User: The target is a barstar (barnase inhibitor) domain-containing protein from Catonella.

Target sequence: MYTKYFDLKRRAVSMEEIVIDCGEMATKAMAHSYLEGVFNLEEDSITDTDTLLEYLLSIEDSTEITFEDVDLLEINLGEYGQEILDTFEQAEQSNENIKLV

Starting nanobody, numbered sequentially along the chain: EVQLVESGGGLVQPGGSLRLSCAASGFHFRFYAMSWVRQAPGKGLEWVSYINHKGDTINYADSVKGRFTISRDNSKNTLYLQMNSLRAEDTASYYCARVSSGTYVATVWGQGTLVTVSS

Predicted structure:
């Protein structure tokens, strides 16, 4: 297992750096629960990709998001895994505060 | 449906250059590591090169290092292989491959494009 080197830049502006471990999203229910935890959301805040998009569009802090082991989304969730990626890409296109790295 | 389509192969003299392209569709290309793999006539598969999703981790087989350059353009969903200083032993069908996380094993393959290096 390779440990990614983290280059933390010390700046005055708060910047969210989020790593999404795709291995934690083994089922649709686990994906929703995991994403709620990652984004510090209340239980049942994410119930589908539309509610996920709604949240992502509401983000006001500069946020960088990295996906680890992205192939596991397709392996574990099939088409729904692709819908999740669609949702993050759509959010990046519509919300200047989000950058997928 | 997931597709990878290679192009740019052909007949070239030793010492020449070719640029292969691989057009990806049906999946979110920008998130996946990619590889080039080749198969010489009558031989097994040989891994050629790897590039991660961001393009900042790149590896080459020793046999092509210094002569081939892998690159990608995520805005065009396209993978490239620039092949310089071609040799007869580079003659092969070249395949673009989507790589499985952590194992570098391909999960999706193109149809291949034939490169023939001959005087």
């Amino acid at each position: 297992m390779y440990t990614k080197y983290f280059d933390l830049k010390r700046r005055a502006v708060s910047m969210e750096e989020i790593v999404i471990d795709c291995g934690e999203m083994a089922t649709k229910a686990m994906a929703h629960s995991y994403l709620e935890g990652v984004f510090n959301l209340e239980e049942d805040s994410i119930t589908d990709t539309d509610t996920l998009l709604e949240y992502l569009l509401s983000i006001e802090d500069s946020t960088e998001i990295t996906f680890e082991d992205v192939d596991l989304l397709e392996i574990n969730l099939g088409e729904y895994g692709q819908e999740i990626l669609d949702t993050f890409e759509q959010a990046e296109q519509s919300n200047e505060n989000i950058k997928l790295v | 449906e997931v597709q990878l389509v290679e192009s740019g192969g052909g007949l070239v003299q030793p010492g020449g250059s070719l640029r292969l392209s691989c057009a990806a569709s049906g999946f979110h290309f920008r998130f996946y590591a990619m590889s080039w793999v080749r198969q010489a006539p009558g031989k097994g598969l040989e891994w050629v090169s790897y590039i991660n999703h961001k393009g900042d981790t790149i590896n080459y087989a020793d046999s092509v290092k210094g002569r081939f350059t892998i690159s990608r353009d995520n805005s065009k969903n396209t993978l490239y292989l620039q092949m310089n200083s071609l040799r007869a032993e580079d003659t092969a069908s070249y395949y673009c491959a989507r790589v499985s996380s952590g194992t570098y094993v391909a999960t999706v393959w193109g149809q291949g494009t034939l490169v023939t290096v001959s005087s």

Advisor: Every structure and binding outcome here comes from computation, not measurement.

User: The first trial pairs p.Phe31Leu with p.Ser100Asn in the binder. Does it at least match the parent?

Advisor: No, it is predicted to fall short. CDR1 loses an aromatic ring and CDR3 trades a hydroxyl for an amide. Neither design docks convincingly, so contacts cannot explain the drop.

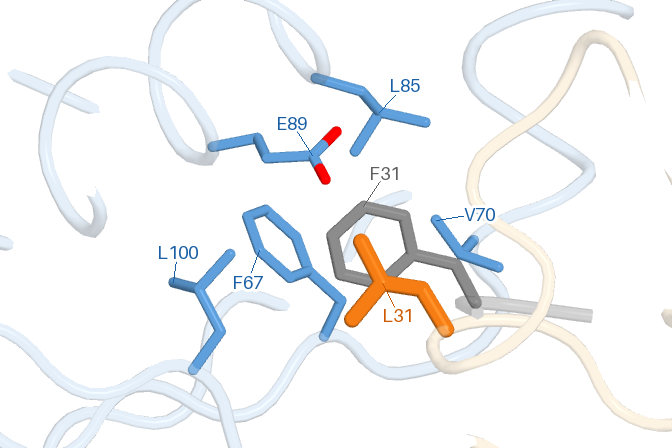
p.Phe31Leu near target Phe67, Val70 and Leu85, with the old side chain gray, the new one orange and target residues blue. The close-ups each come from a single predicted structure, whose polar contacts are dashed; the text goes by what most predictions agree on, which may be fewer bonds.

User: Is p.Ser101Pro likely to make the binder stickier?

Advisor: No, it is predicted to be less sticky. Proline restricts the CDR3 backbone and removes a hydroxyl, but there is no reliable pose in which to interpret that.

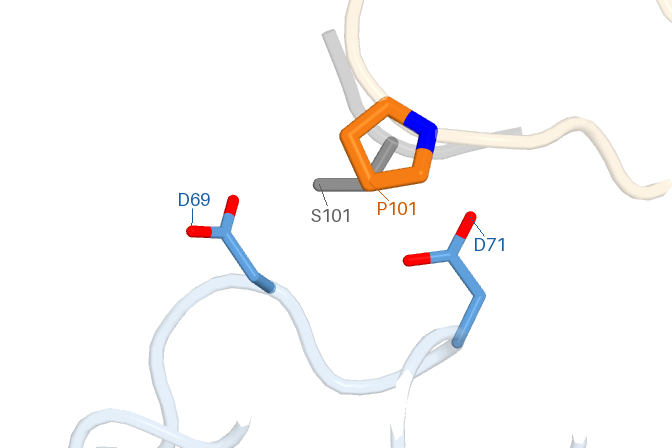
p.Ser101Pro with target Asp69 and Asp71.

User: Is the variant with p.Arg30His and p.Arg98Thr a poorer binder?

Advisor: Yes, the prediction is poorer. CDR1 and CDR3 each lose a positive charge, which may matter against this acidic target, though the docking remains uncertain.

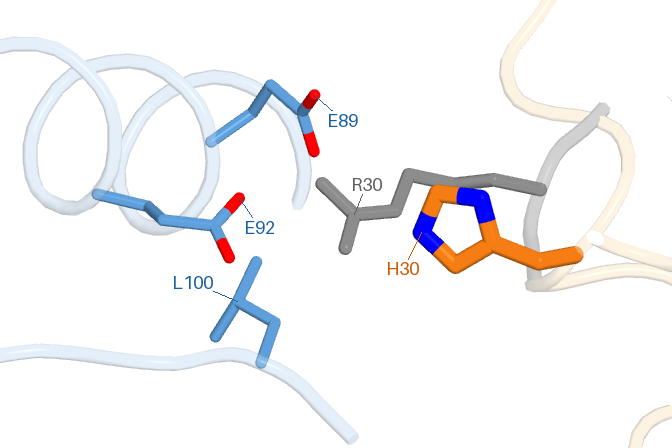
p.Arg30His with target Glu89, Glu92 and Leu100.

User: Would p.Ser101Gly make the binder better?

Advisor: Probably not; it looks worse in the model. Glycine removes the side chain and can loosen CDR3, with no dependable contacts to compare.

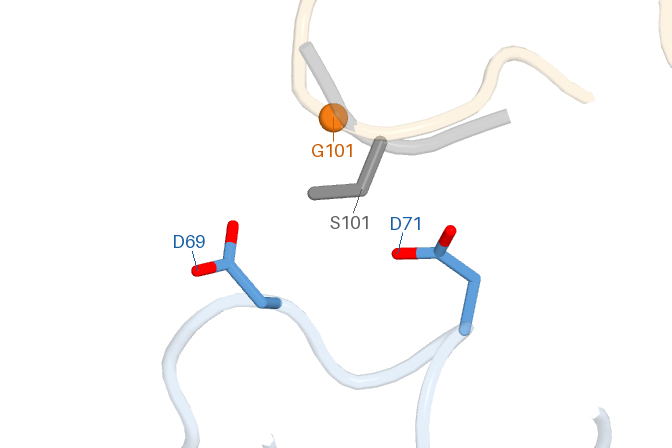
p.Ser101Gly with target Asp69 and Asp71.

User: Quick check on p.His28Met with p.Ser101Asn: gain, loss or wash?

Advisor: A predicted loss. A polar CDR1 ring becomes a flexible hydrophobic chain, and CDR3 gains an amide. The binding mode stays unresolved, and so does the cause.

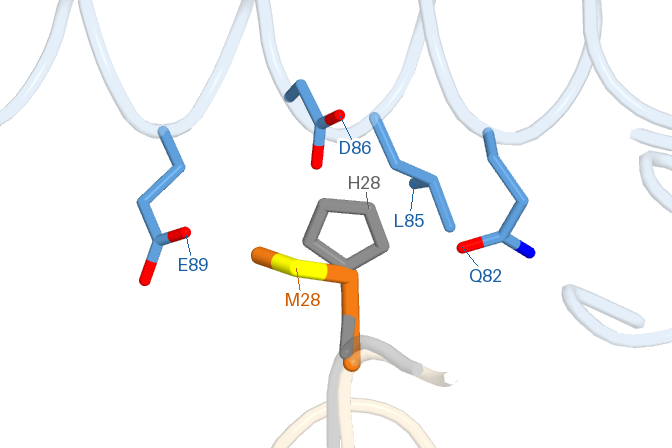
p.His28Met with target Gln82, Asp86 and Glu89.

User: What do p.Arg98Lys and p.Ser101Asn do to affinity?

Advisor: They lower the predicted affinity. Lysine keeps the CDR3 charge but offers fewer hydrogen bonds than arginine. Its effect cannot be separated from the asparagine's, and the pose is still unclear.

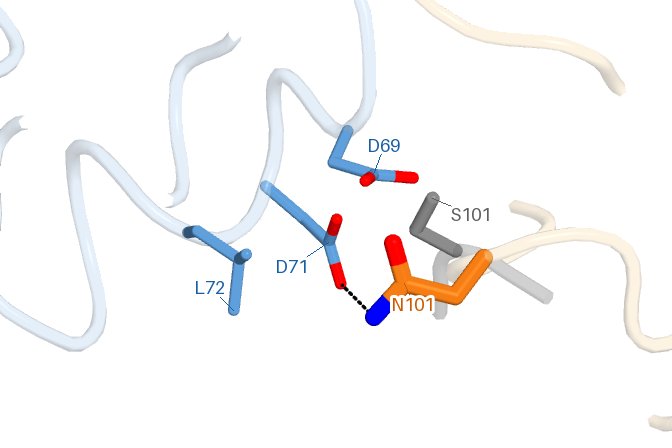
p.Ser101Asn with target Asp69, Asp71 and Leu72.

User: I need something at least as good as the parent. Does p.Phe27Val with p.Tyr32Met clear that bar?

Advisor: No, it falls below in the prediction. Losing two aromatic rings might reshape CDR1, but no trustworthy interface supports that guess.

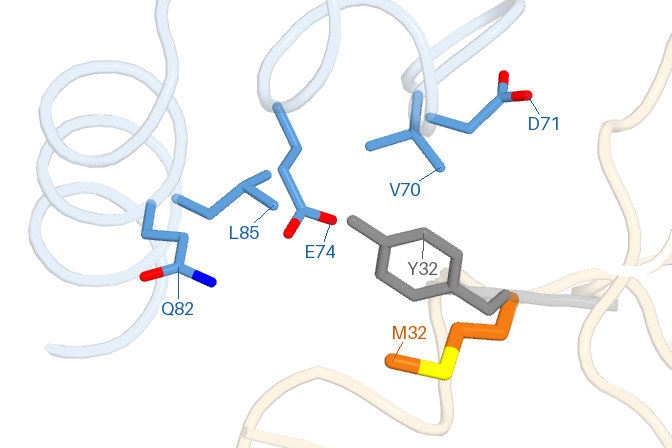
p.Tyr32Met with target Val70, Asp71 and Glu74.

User: Should p.Tyr32Thr with p.Ser101Leu be stickier?

Advisor: No, expect it to be less sticky. CDR1 gives up a large ring while CDR3 gains hydrophobic bulk, and the binder still finds no convincing site.

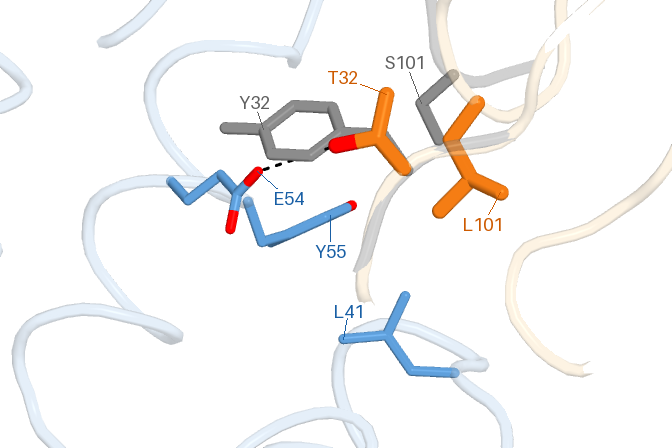
p.Tyr32Thr and p.Ser101Leu with target Leu41, Glu54 and Tyr55, the parent superimposed on the variant's pose.

User: Do p.Phe31Pro and p.Ser101Ala give a poorer binder?

Advisor: Yes, as modelled. Proline replaces an aromatic side chain and constrains CDR1, while alanine drops a CDR3 hydroxyl. The placement is too uncertain to blame either.

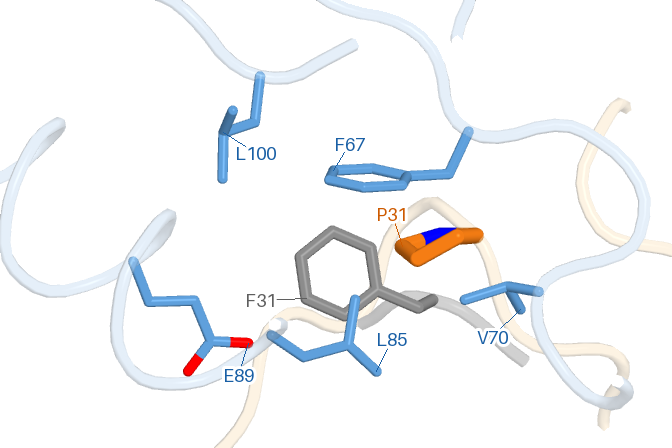
p.Phe31Pro with target Phe67, Val70 and Leu85.

User: Would p.Phe31Tyr with p.Ser101Asn help?

Advisor: Probably not; it is predicted to be worse. Tyrosine keeps the ring and adds a hydroxyl, but contacts remain undefined. All three variants carrying Asn101 trail the parent, though each has a second mutation.

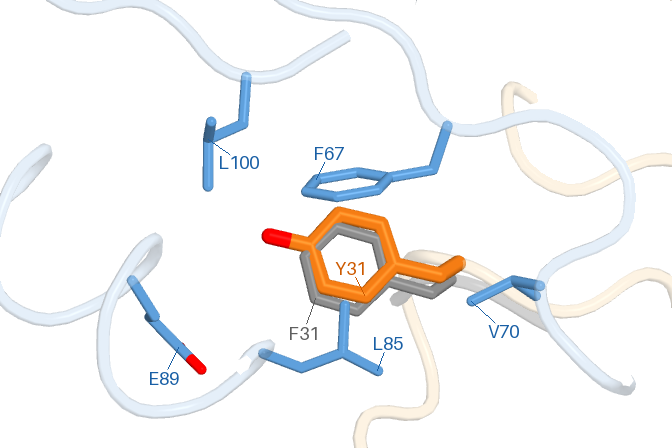
p.Phe31Tyr with target Phe67, Leu85 and Glu89.

User: Is p.His28Ser a gain, a loss or a wash?

Advisor: A computed loss. This lone mutation suggests that histidine offers CDR1 something the shorter serine cannot, although no credible pose shows what. The starting design remains the parent.

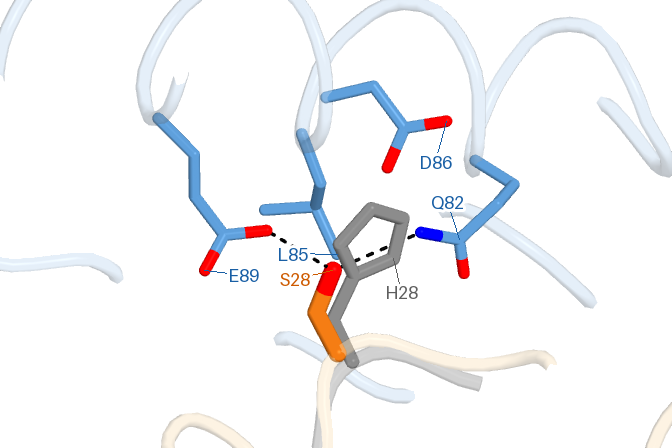
p.His28Ser with target Gln82, Asp86 and Glu89.

User: How do p.Gly102Tyr and p.Tyr104Gly affect affinity?

Advisor: They raise the predicted affinity, and both carry forward. In effect, a tyrosine moves two places along CDR3, and the binder now docks convincingly. Tyr102 rests against target Leu72, while Gly104 makes no lasting contact. The ring may supply a hydrophobic anchor and the glycine may let the loop settle, but this trial cannot divide the credit.

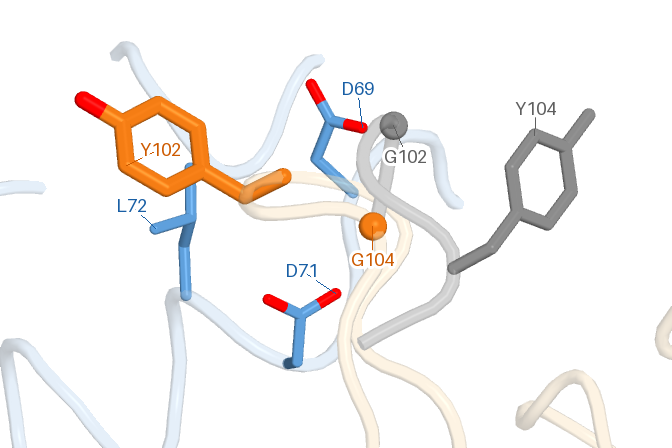
p.Gly102Tyr and p.Tyr104Gly with target Asp69, Asp71 and Leu72, the parent superimposed on the variant's pose.

User: Does p.Phe31Asp with p.Tyr102Trp at least equal this new parent?

Advisor: No, it is predicted to fall far short, and the pose becomes unreliable. In the parent, Phe31 nestles among target Phe67, Val70, Leu85, Glu89 and Leu100. Aspartate would put a negative charge in that largely hydrophobic patch, beside a glutamate. Tryptophan may also fit less well than Tyr102 against target Leu72, so either mutation could be responsible.

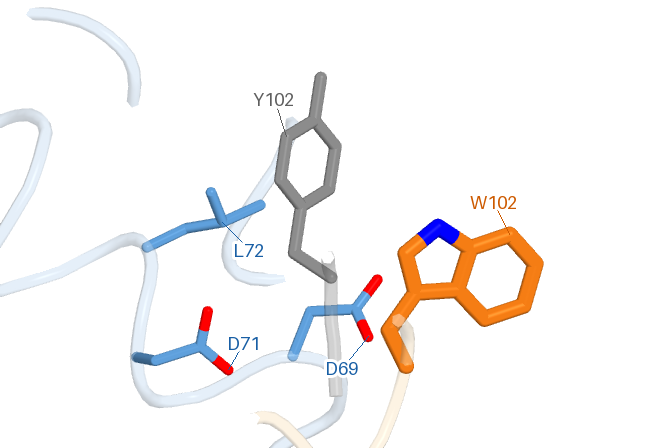
p.Tyr102Trp with target Asp69, Asp71 and Leu72, the variant superimposed on the parent's pose.

User: Is p.Ser101Pro likely to make the present parent stickier?

Advisor: Yes, it is predicted to be stickier, and it carries forward. Ser101 hydrogen-bonds to target Asp71 through both backbone and side chain. Proline gives up those bonds and lies against target Asp69 and Asp71, perhaps holding CDR3 in a shape that suits the site. The same mutation does worse in the starting design, so its value appears to depend on the changes at binder positions 102 and 104.

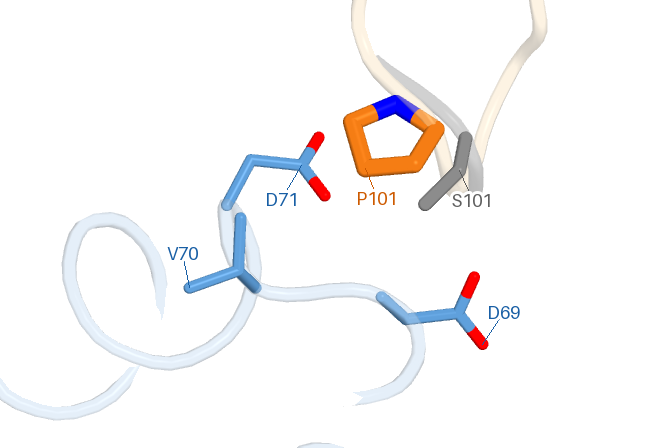
p.Ser101Pro with target Asp69, Val70 and Asp71.

User: Is the variant with p.Lys54Thr and p.Thr103Ser a poorer binder?

Advisor: No, it is predicted to bind better and becomes the parent. In CDR2, Lys54 only grazes target Val101, whereas the compact, branched threonine sits against it. CDR3 position 103 has no persistent contact before or after. The closer fit to valine is a plausible reason, although the serine could contribute through loop shape.

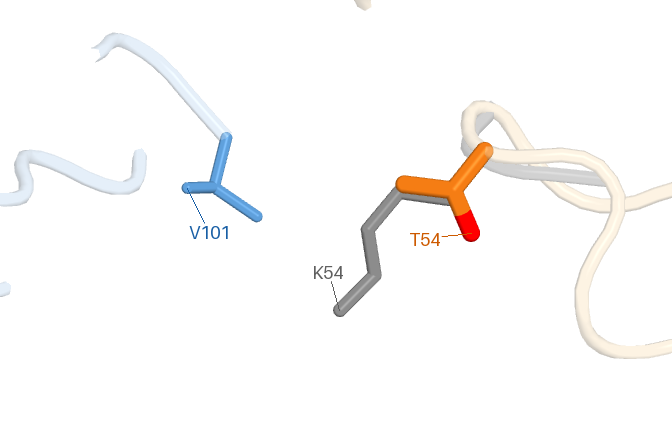
p.Lys54Thr with target Val101.

User: Would p.His28Arg with p.Phe31Lys improve the binder?

Advisor: Probably not; the model makes it much worse and can no longer place it reliably. His28 hydrogen-bonds to target Gln82, Asp86 and Glu89 and lies against Gln82 and Leu85, an arrangement the longer arginine may not reproduce. Lysine, meanwhile, brings charge into the hydrophobic patch that holds Phe31. Extra positive charge alone seems insufficient, even beside acidic residues.

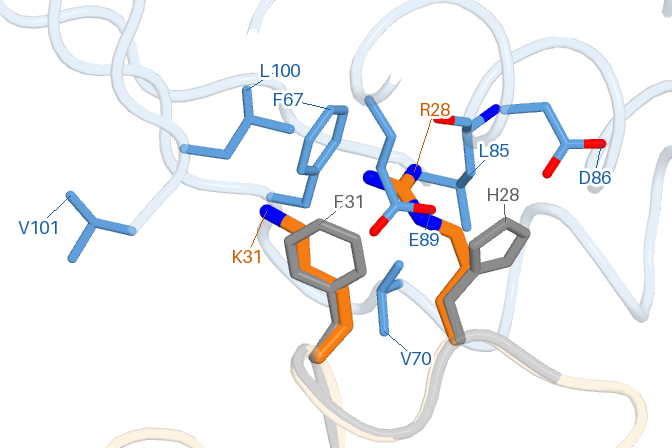
p.His28Arg and p.Phe31Lys with target Phe67, Leu85, Asp86 and Glu89, the variant superimposed on the parent's pose.

User: And p.Tyr32Met with p.Pro101Leu: gain, loss or wash?

Advisor: A large predicted loss, with no dependable pose. In the parent, Tyr32 covers target Val70 and Asp71, and Pro101 meets Asp69 and Asp71. Replacing both rings with flexible chains may undo the fit around that stretch, though their separate effects are unknown.

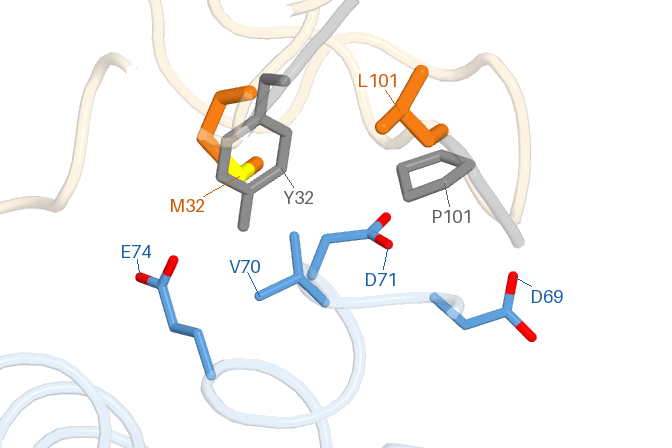
p.Tyr32Met and p.Pro101Leu with target Asp69, Val70, Asp71 and Glu74.

User: What happens to affinity with p.Arg98His and p.Pro101Val?

Advisor: Predicted affinity drops sharply, and the docking turns uncertain. Arg98 forms a salt bridge with target Glu74, which the shorter, mostly neutral histidine is unlikely to keep. Valine lacks the backbone constraint that Pro101 provides beside target Asp69 and Asp71. Either change could explain the drop.

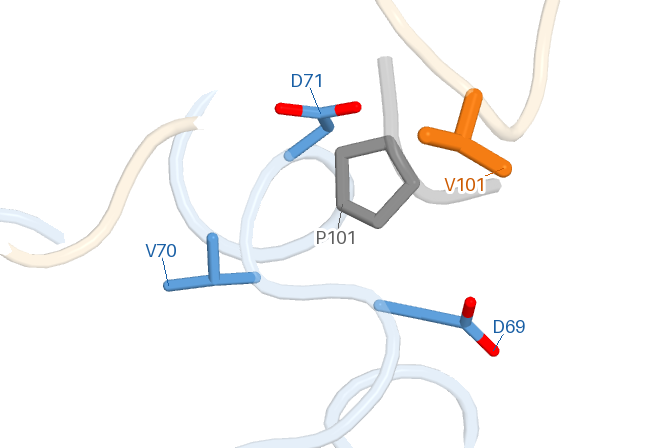
p.Pro101Val with target Asp69, Val70 and Asp71.

User: Does p.Ala106Leu hold up against the parent?

Advisor: Yes, it roughly matches it in the prediction. Neither side chain at this CDR3 position stays in contact with the target, so the added bulk apparently has nothing to grip. The parent keeps Ala106.

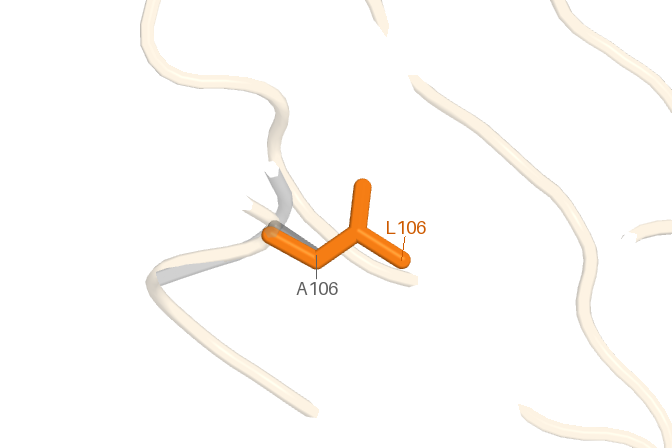
p.Ala106Leu, with no target residue close enough to draw.

User: Which design is best overall, and what does this target want?

Advisor: The best carries p.Lys54Thr, p.Ser101Pro, p.Gly102Tyr, p.Thr103Ser and p.Tyr104Gly. It is predicted to bind far better than the start, with a confidently modelled interface.

Final sequence: EVQLVESGGGLVQPGGSLRLSCAASGFHFRFYAMSWVRQAPGKGLEWVSYINHTGDTINYADSVKGRFTISRDNSKNTLYLQMNSLRAEDTASYYCARVSPYSGVATVWGQGTLVTVSS

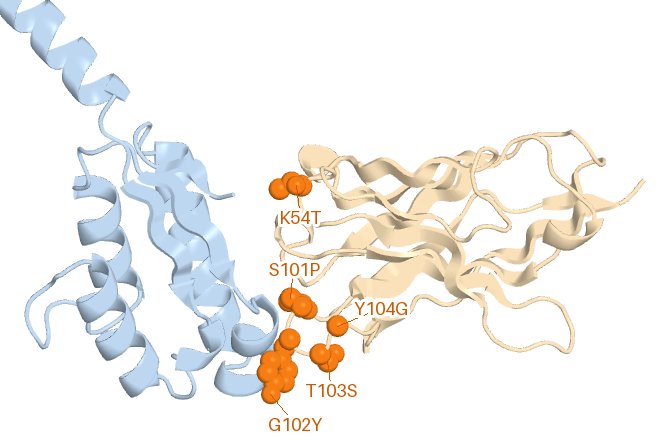
The final complex, with the target pale blue, the binder pale orange and side chains that differ from the start as orange spheres.

The predictions favor a hydrophobic anchor surrounded by well-placed polar groups. In CDR1, Phe31 fills the patch around target Phe67, Val70, Leu85 and Leu100, and Tyr32 covers Val70 and Asp71. His28 supplies hydrogen bonds to target Gln82, Asp86 and Glu89. Arg30 forms salt bridges with target Glu89 and Glu92 and hydrogen-bonds to the Leu100 backbone. In CDR2, a compact Thr54 suits target Val101.

In CDR3, they favor the long, positive Arg98 for target Glu74, the Ser100 hydroxyl for Asp71, and a rigid Pro101 beside Asp69 and Asp71, provided the loop also has Tyr102 and Gly104. The Tyr102 ring meets target Asp69 and Leu72, while its backbone hydrogen-bonds to Asp71.

The predictions argue against charge at binder position 31, replacing His28 or either arginine, and swapping Tyr32 or Pro101 for other hydrophobic residues, though most of that evidence comes from paired mutations. Extra bulk at position 106, away from the target, brings no predicted benefit.